# Side-chain substitutions in a nanobody against synaptonemal complex central element protein 3

A helical surface poses a mixed chemical problem: a binder must cover exposed aromatic and aliphatic side chains while accommodating the charged residues between them. Here that surface belonged to synaptonemal complex central element protein 3 from Neobatrachia, and the binder was a nanobody (VHH). All structures and binding outcomes were computed, with no experimental measurement behind them.

Target sequence: MAEANSDKQTYEEVSGMLKDLNKDLERMLEQMEKISVKTTWMVYEMIMTRSDPALVDQMRRLEESFSQCREEIEKNWKNMLDETKKTS

Starting nanobody: QVQLVESGGGSVQPGESLRLSCQASGRISSLDYMAWYRQAPGKQRELVARITSDEPPYYGDSAWGRFTISRDNTRNTVYLQMTSLNVEDTAVYYCNGLKLLSRNPFDFAFYWGRGTQVTVSS

A model of the two together, with the target as the first chain:
Amino acid sequence: MAEANSDKQTYEEVSGMLKDLNKDLERMLEQMEKISVKTTWMVYEMIMTRSDPALVDQMRRLEESFSQCREEIEKNWKNMLDETKKTS
Amino acid sequence: QVQLVESGGGSVQPGESLRLSCQASGRISSLDYMAWYRQAPGKQRELVARITSDEPPYYGDSAWGRFTISRDNTRNTVYLQMTSLNVEDTAVYYCNGLKLLSRNPFDFAFYWGRGTQVTVSS
């Protein structure tokens, strides 16, 4: 097993992992946005082809949940970027 | 403001083809979703086909294998090519568009045309 020989080498490994994590989070947010848009098309089509008051209420609740989830992810992303600036 | 106007409807015999057109008064490239719906008398409105910017077109069961939706941004028009028409395809066909207004996917505007009649007589 390779070992870290210096604090500089360990710092570079951690920095690389943070960059990879940031890239993965960006990819995940993009996928969530795509899923949200697809859900909107499906809900719209269900409303336009069928009429059901309970379905409309369920879709409104789903919209609220997506909005909350998106806001939390964006906040966590901003916090992560801010923490990176503090360590420089 | 977007206005949608359908054309190309008419009367045909079974087995014939028609191409419907939907002309937009605004740029159709600003619409994130375009679709054709149809409604026959006494029946529920049904999705015929949809086209978005990110995915292959989707077709309802009644259109599968016979109809093709396409978008021409240079002519600012969405088409529905209908082939192998039968009597059950008789309906008013409506053009529909949606535009996302924000990052909230449920915050959108929608636009409907007045419809164009397609009649397949036998």

Residues were numbered sequentially along each chain, without an antibody numbering scheme. Each mutant was made from, and compared with, the best design so far.

## 1. Y33L and E55T

In the binder, Tyr33 (CDR1) lay against target Trp41, Tyr44 and Glu45 and hydrogen-bonded to the last, while Glu55 (CDR2) formed a salt bridge with target Lys38. Y33L with E55T left the nanobody a weaker predicted binder, and the starting design was kept. No reliable pose emerged. Removing both a hydrogen-bond donor and a complementary charge may have been responsible.

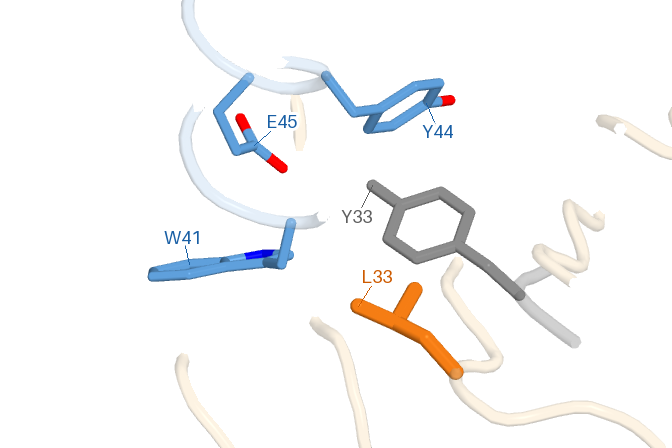
Y33L beside target Trp41, Tyr44 and Glu45, with the old side chain gray, the new one orange and target residues blue. Here and below, any dashes link polar atoms that lie close in one sampled model; the text counts only contacts that most of the models share.

## 2. L98Y and R103P

In CDR3, Leu98 touched target Trp41 and Tyr44, and Arg103 paired with target Glu33 and Glu74, its backbone hydrogen-bonding to Arg70. In the L98Y/R103P mutant, predicted recognition of the target was better, and both substitutions were carried forward. Tyr98 rested on target Val37 and Trp41, whereas Pro103 only grazed Glu33 and Arg70. Binder Asp54 gained a salt bridge to target Lys38. Such resettling may have offset the lost arginine contacts.

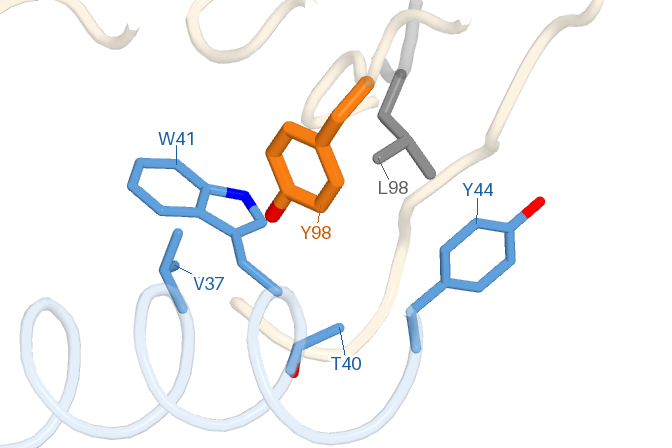
L98Y with target Val37, Thr40, Trp41 and Tyr44.

## 3. P103R and F106W

Binder Pro103 made little contact, while Phe106, also in CDR3, lay against target Ser36, Met59, Leu62, Glu63 and Phe66. P103R with F106W presumably made the binder superior to the best design so far in modelled binding, and both were adopted. Arg103 regained its salt bridges, although close to the like-charged target Arg70. Trp106 covered target Thr40, Val43, Arg60 and Glu63 and hydrogen-bonded to Glu63, which phenylalanine's side chain cannot do. Either substitution could have helped.

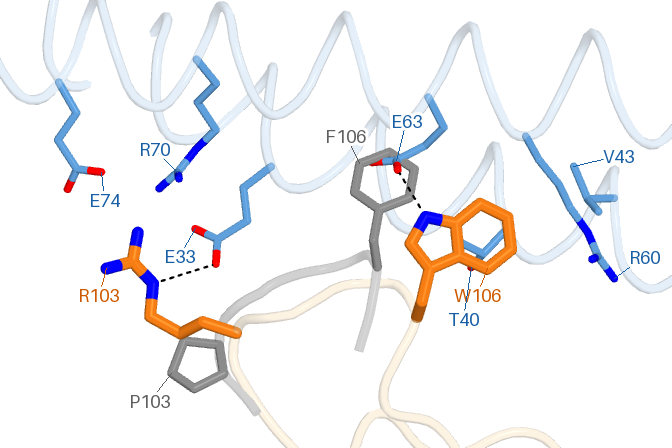
F106W and P103R with target Glu33, Thr40, Val43, Arg60, Glu63, Arg70 and Glu74.

## 4. T52S and L100E

Binder Thr52 (CDR2) touched target Trp41, and Leu100 (CDR3) brushed target Val37. With T52S and L100E in place, the binder was predicted to underperform the best design so far by a wide margin, and both were discarded. The complex could not be modelled confidently. A carboxylate beside nonpolar Val37 and near acidic Glu33 was a plausible cause, though the loss of threonine's methyl group might also have mattered.

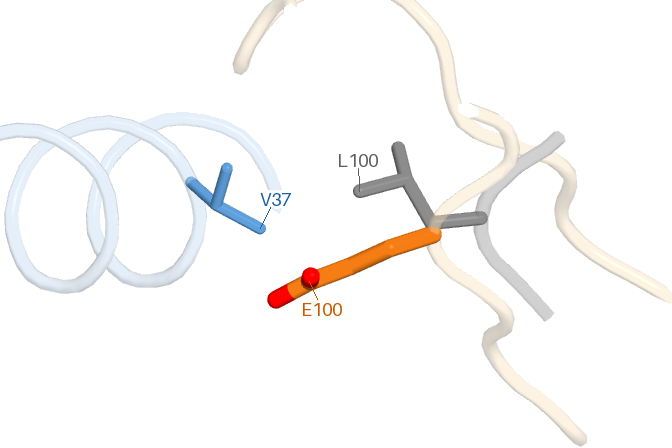
L100E beside target Val37.

## 5. Y33H and Y98L

Binder Tyr33 contacted target Trp41 and hydrogen-bonded to Glu45, while Tyr98 touched Trp41 and hydrogen-bonded to target Thr40. Predicted binding after Y33H and Y98L was tentatively improved, and this mutant became the best design so far. His33 kept tyrosine's contacts with a smaller ring, and Leu98 again bridged target Trp41 and Tyr44. Binder Phe108 reached Trp41, and the Pro105 backbone hydrogen-bonded to Thr40. The smaller side chains may have let CDR3 settle more closely.

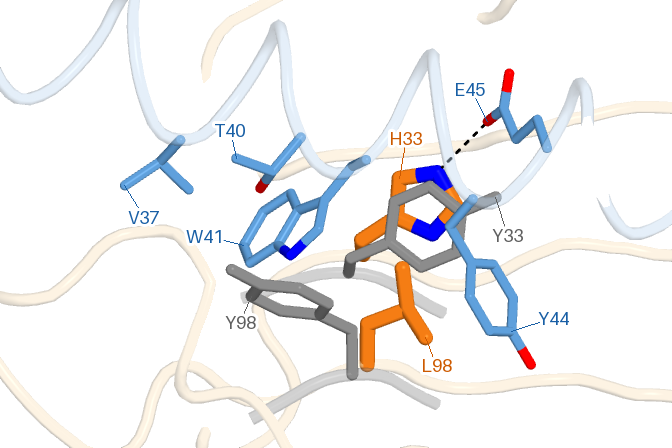
Y33H and Y98L with target Val37, Thr40, Trp41, Tyr44 and Glu45.

## 6. D32W and W106S

Binder Asp32 (CDR1) sat against target Trp41, and Trp106 spanned target Thr40, Val43, Arg60 and Glu63. D32W with W106S left the nanobody a far weaker predicted binder, and neither was kept. No dependable pose was found. Serine could hardly have replaced the indole's broad surface, and a tryptophan at 32 may also have crowded Trp41.

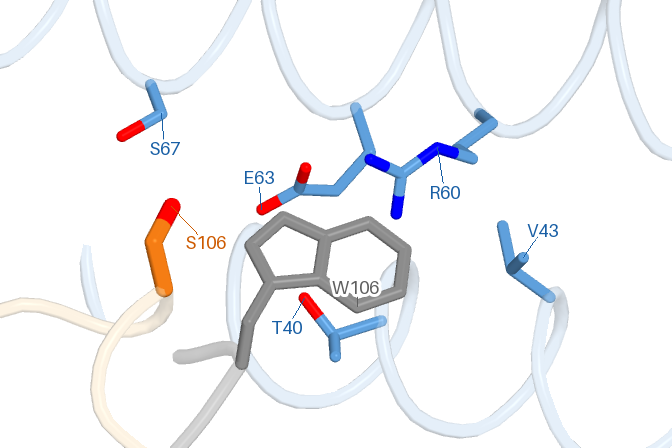
W106S with target Thr40, Val43, Arg60, Glu63 and Ser67.

## 7. K99S and L100R

In CDR3, Lys99 had no persistent target contact, and Leu100 rested on target Val37. In the K99S/L100R mutant, predicted recognition was intact but no better, so the previous design stood. Ser99 likewise made no lasting contact. Arg100 still touched Val37, probably through its aliphatic stem, and added a salt bridge to target Glu33. An exposed ion pair may barely have repaid the cost of shedding water.

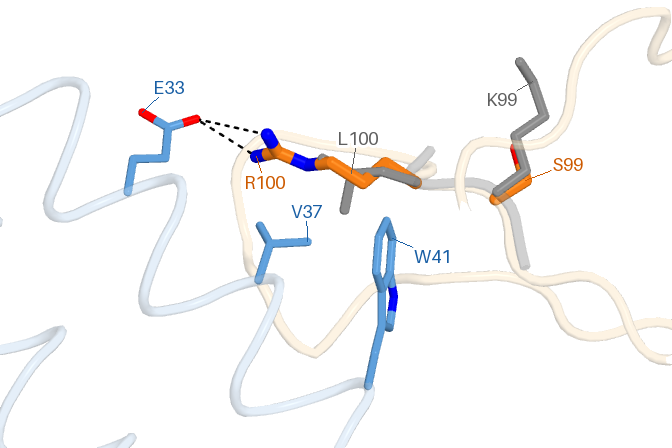
L100R and K99S with target Glu33, Val37 and Trp41.

## 8. E55Y and R103F

Binder Glu55 paired with target Lys38, and Arg103 with target Glu33 and Glu74. In modelled binding, E55Y with R103F made the binder far inferior to the best design so far, and both were dropped. The pose was unresolved. Two aromatic rings probably suited these charged patches poorly, although the earlier Pro103 design suggested that losing the arginine's salt bridges was not a sufficient explanation.

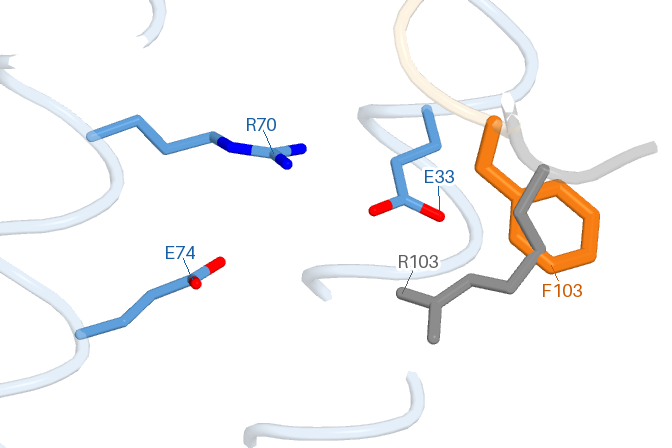
R103F with target Glu33, Arg70 and Glu74.

## 9. L100S and F108W

In CDR3, Leu100 touched target Val37, and Phe108 lay against target Trp41 and Tyr44. With L100S and F108W in place, the binder fell far short of the best design so far in predicted binding and was set aside. Ser100 lost steady contact, and Trp108 merely skimmed target Thr40. Binder Trp112 also lost its packing against Tyr44. The larger ring may not have fitted, just as serine removed a nonpolar support.

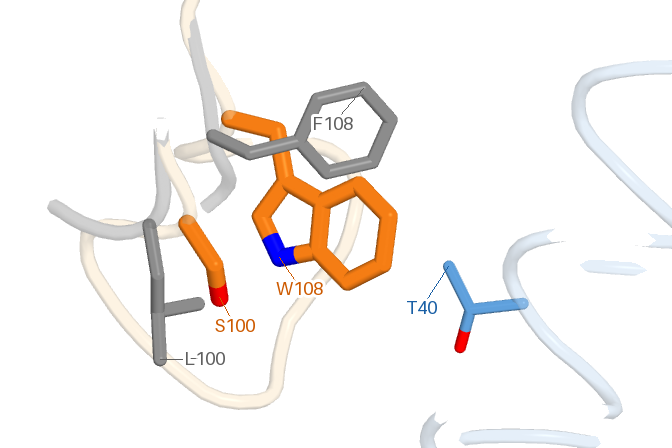
F108W and L100S near target Thr40, with the old binder laid onto the new pose.

## 10. L98T and F108L

Binder Leu98 and Phe108 both leaned on target Trp41 and Tyr44. Predicted binding after L98T and F108L was tentatively unchanged, and neither was adopted. Thr98 only grazed Trp41, and Leu108 lightly touched target Thr40, Trp41 and Tyr44, while binder Thr52 regained contact with Trp41. The contacts did not readily explain why thinner packing cost so little.

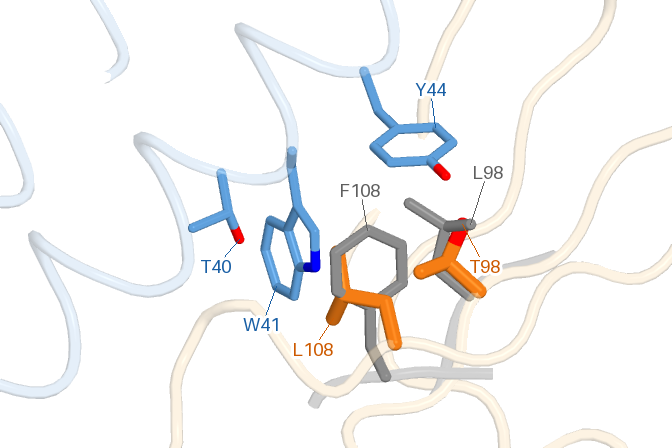
F108L and L98T with target Thr40, Trp41 and Tyr44.

## 11. H33R and F108Y

Binder His33 touched target Trp41 and hydrogen-bonded to Glu45, and Phe108 contacted Trp41 and Tyr44. H33R with F108Y left the nanobody a much weaker predicted binder, and both were rejected. The pose shifted: Arg33 formed a salt bridge with Glu45 and reached target Met48, while Tyr108 retained only Tyr44. Binder Arg45 also approached target Arg50. The longer side chains may have displaced the binder, outweighing the new ion pair.

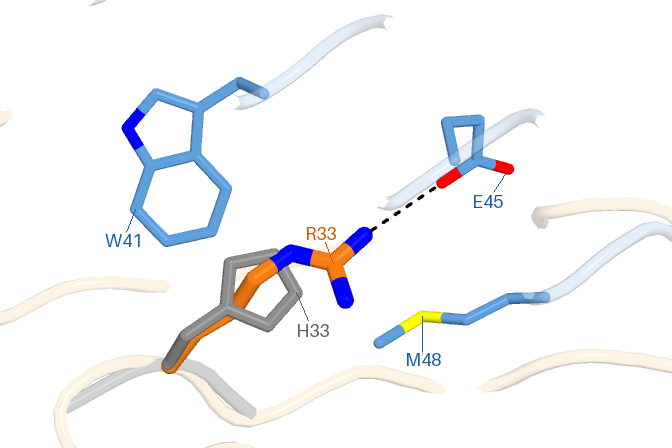
H33R with target Trp41, Glu45 and Met48, the old binder laid onto the new pose.

## 12. L98R and R103K

Binder Leu98 lay on target Trp41 and Tyr44, and Arg103 bridged target Glu33 and Glu74. In the L98R/R103K mutant, predicted recognition was far poorer, and it was not pursued. No credible pose was obtained. Since lysine preserved the charge at 103, burying an arginine at 98 seemed the likelier cause.

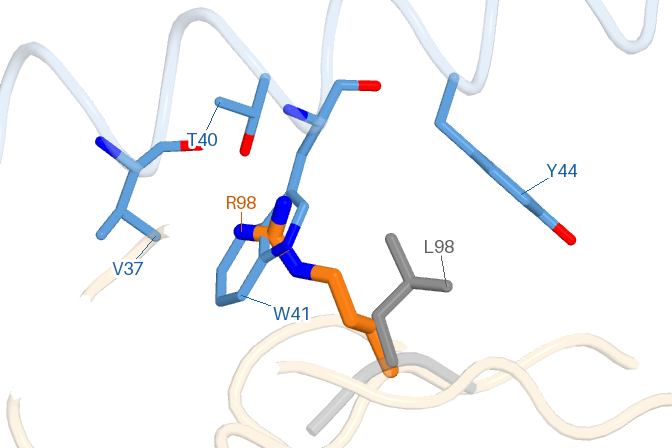
L98R with target Val37, Thr40, Trp41 and Tyr44, the mutant laid onto the earlier design's pose.

## 13. L98F and L100E

Binder Leu98 contacted target Trp41 and Tyr44, and Leu100 contacted target Val37. In modelled binding, L98F with L100E made the binder far inferior to the best design so far, which was retained. The placement of the binder was uncertain. Tyrosine had been accommodated at 98, whereas both Glu100 mutants fared badly, so suspicion fell mainly on the glutamate.

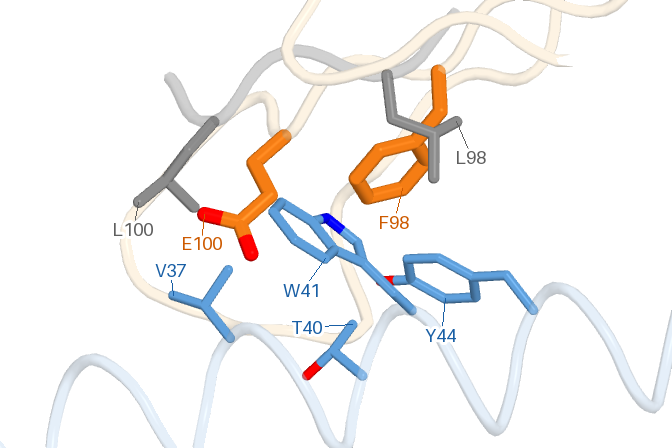
L98F and L100E with target Val37, Thr40, Trp41 and Tyr44.

## 14. L100I and P105A

In CDR3, Leu100 touched target Val37, while Pro105 covered target Ser36, Val37 and Thr40 and hydrogen-bonded to Thr40 through its backbone. With L100I and P105A in place, the binder was predicted to underperform the best design so far considerably, and both were discarded. Ile100 kept its contact, but Ala105 retained only Ser36, and binder Phe108 left target Trp41. Proline's ring had probably supplied both packing surface and loop rigidity.

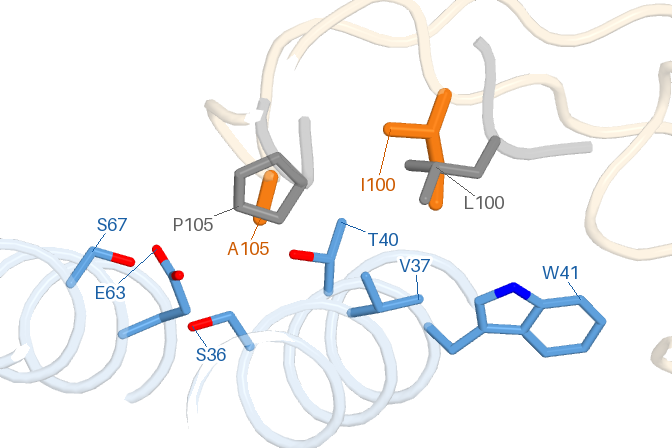
P105A and L100I with target Ser36, Val37, Thr40, Trp41, Glu63 and Ser67.

## 15. D32K and F110V

Binder Asp32 touched target Trp41, and Phe110 (CDR3) touched target Tyr44. Predicted binding after D32K and F110V was tentatively the same, and the earlier residues stayed. Lys32 and Val110 kept those contacts, although binder Asn96 lost its hydrogen bond to Tyr44. Apparently neither the sign of the charge at 32 nor a ring at 110 was critical.

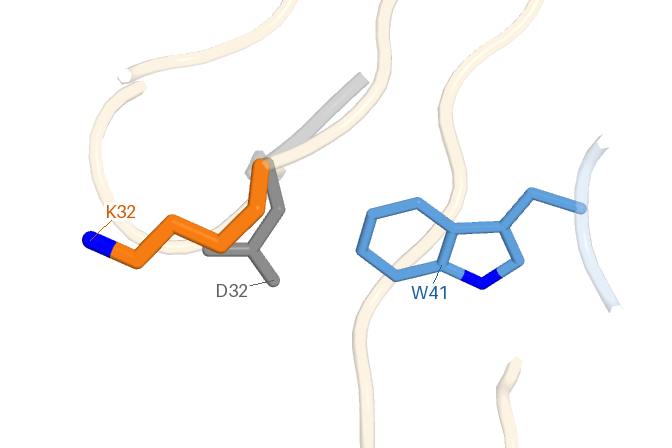
D32K beside target Trp41.

## 16. H33Y and L98N

Binder His33 contacted target Trp41 and Glu45, and Leu98 contacted Trp41 and Tyr44. H33Y with L98N left the nanobody a weaker predicted binder, and neither was carried forward. Tyr33 reproduced histidine's contacts, while Asn98 hydrogen-bonded to Trp41 but lost Tyr44. Binder Phe108 and Trp112 lost packing on Trp41 and Tyr44, respectively. The added hydrogen bond apparently did not compensate for this loosening or for the bulkier ring at 33.

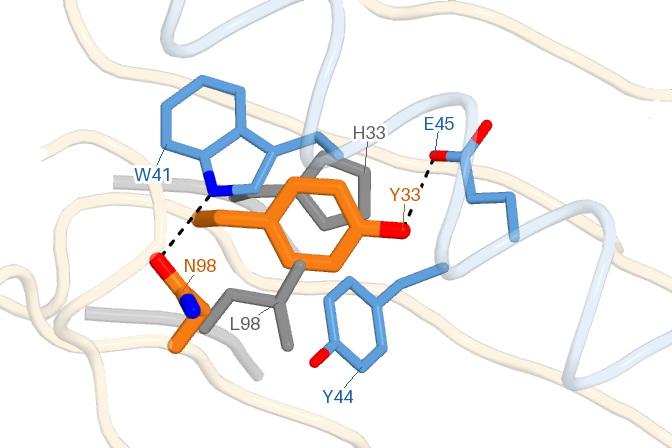
H33Y and L98N with target Trp41, Tyr44 and Glu45.

## 17. D54Q and L98I

Binder Asp54 (CDR2) paired with target Lys38, and Leu98 spanned target Trp41 and Tyr44. In the D54Q/L98I mutant, predicted recognition was poorer, and both were dropped. Gln54 made no stable contact, Ile98 touched only Tyr44, and binder Phe108 again left Trp41. The missing charge, the altered branching or both could have been responsible.

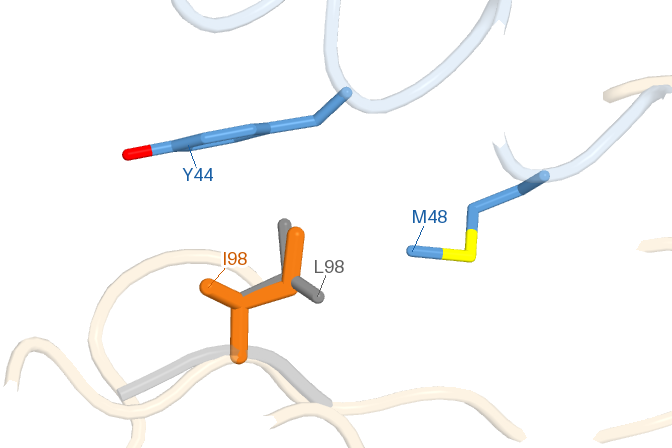
L98I with target Tyr44 and Met48, the old binder laid onto the new pose.

## The resulting design and the target's preferences

The best design overall was mutant 5, which differed from the start only by Y33H and F106W. It was predicted to bind far better than the starting nanobody, with moderate confidence in its interface.

Final nanobody: QVQLVESGGGSVQPGESLRLSCQASGRISSLDHMAWYRQAPGKQRELVARITSDEPPYYGDSAWGRFTISRDNTRNTVYLQMTSLNVEDTAVYYCNGLKLLSRNPWDFAFYWGRGTQVTVSS

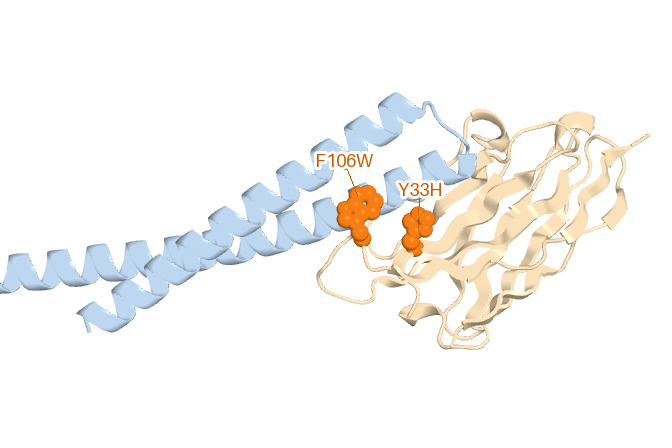
The final complex, with the target pale blue, the binder pale orange and side chains that differ from the start as orange spheres.

Because substitutions came in pairs, individual preferences remained inferences. The predictions favored enclosing target Trp41 and Tyr44 with moderately sized side chains: a compact hydrogen-bonding ring at binder position 33, facing target Glu45, with leucine at 98 and phenylalanine at 108, although threonine and leucine together were tolerated at the latter two. They also favored proline at 105 against target Ser36, Val37 and Thr40, tryptophan at 106 beside target Val43 and Glu63, and leucine or arginine at 100 over Val37.

Around this core, the preferred design placed acidic residues at 54 and 55 against target Lys38, and arginine at 103 between target Glu33 and Glu74. Its unvaried framework residues Tyr37 and Trp112 covered target Met48, and binder Arg50 paired with Glu45. Positions 32, 99 and 110 appeared more permissive. The predictions disfavored glutamate at 100, arginine at 33 or 98, larger rings at 108, small residues at 105 or 106, and removal of the acids facing Lys38.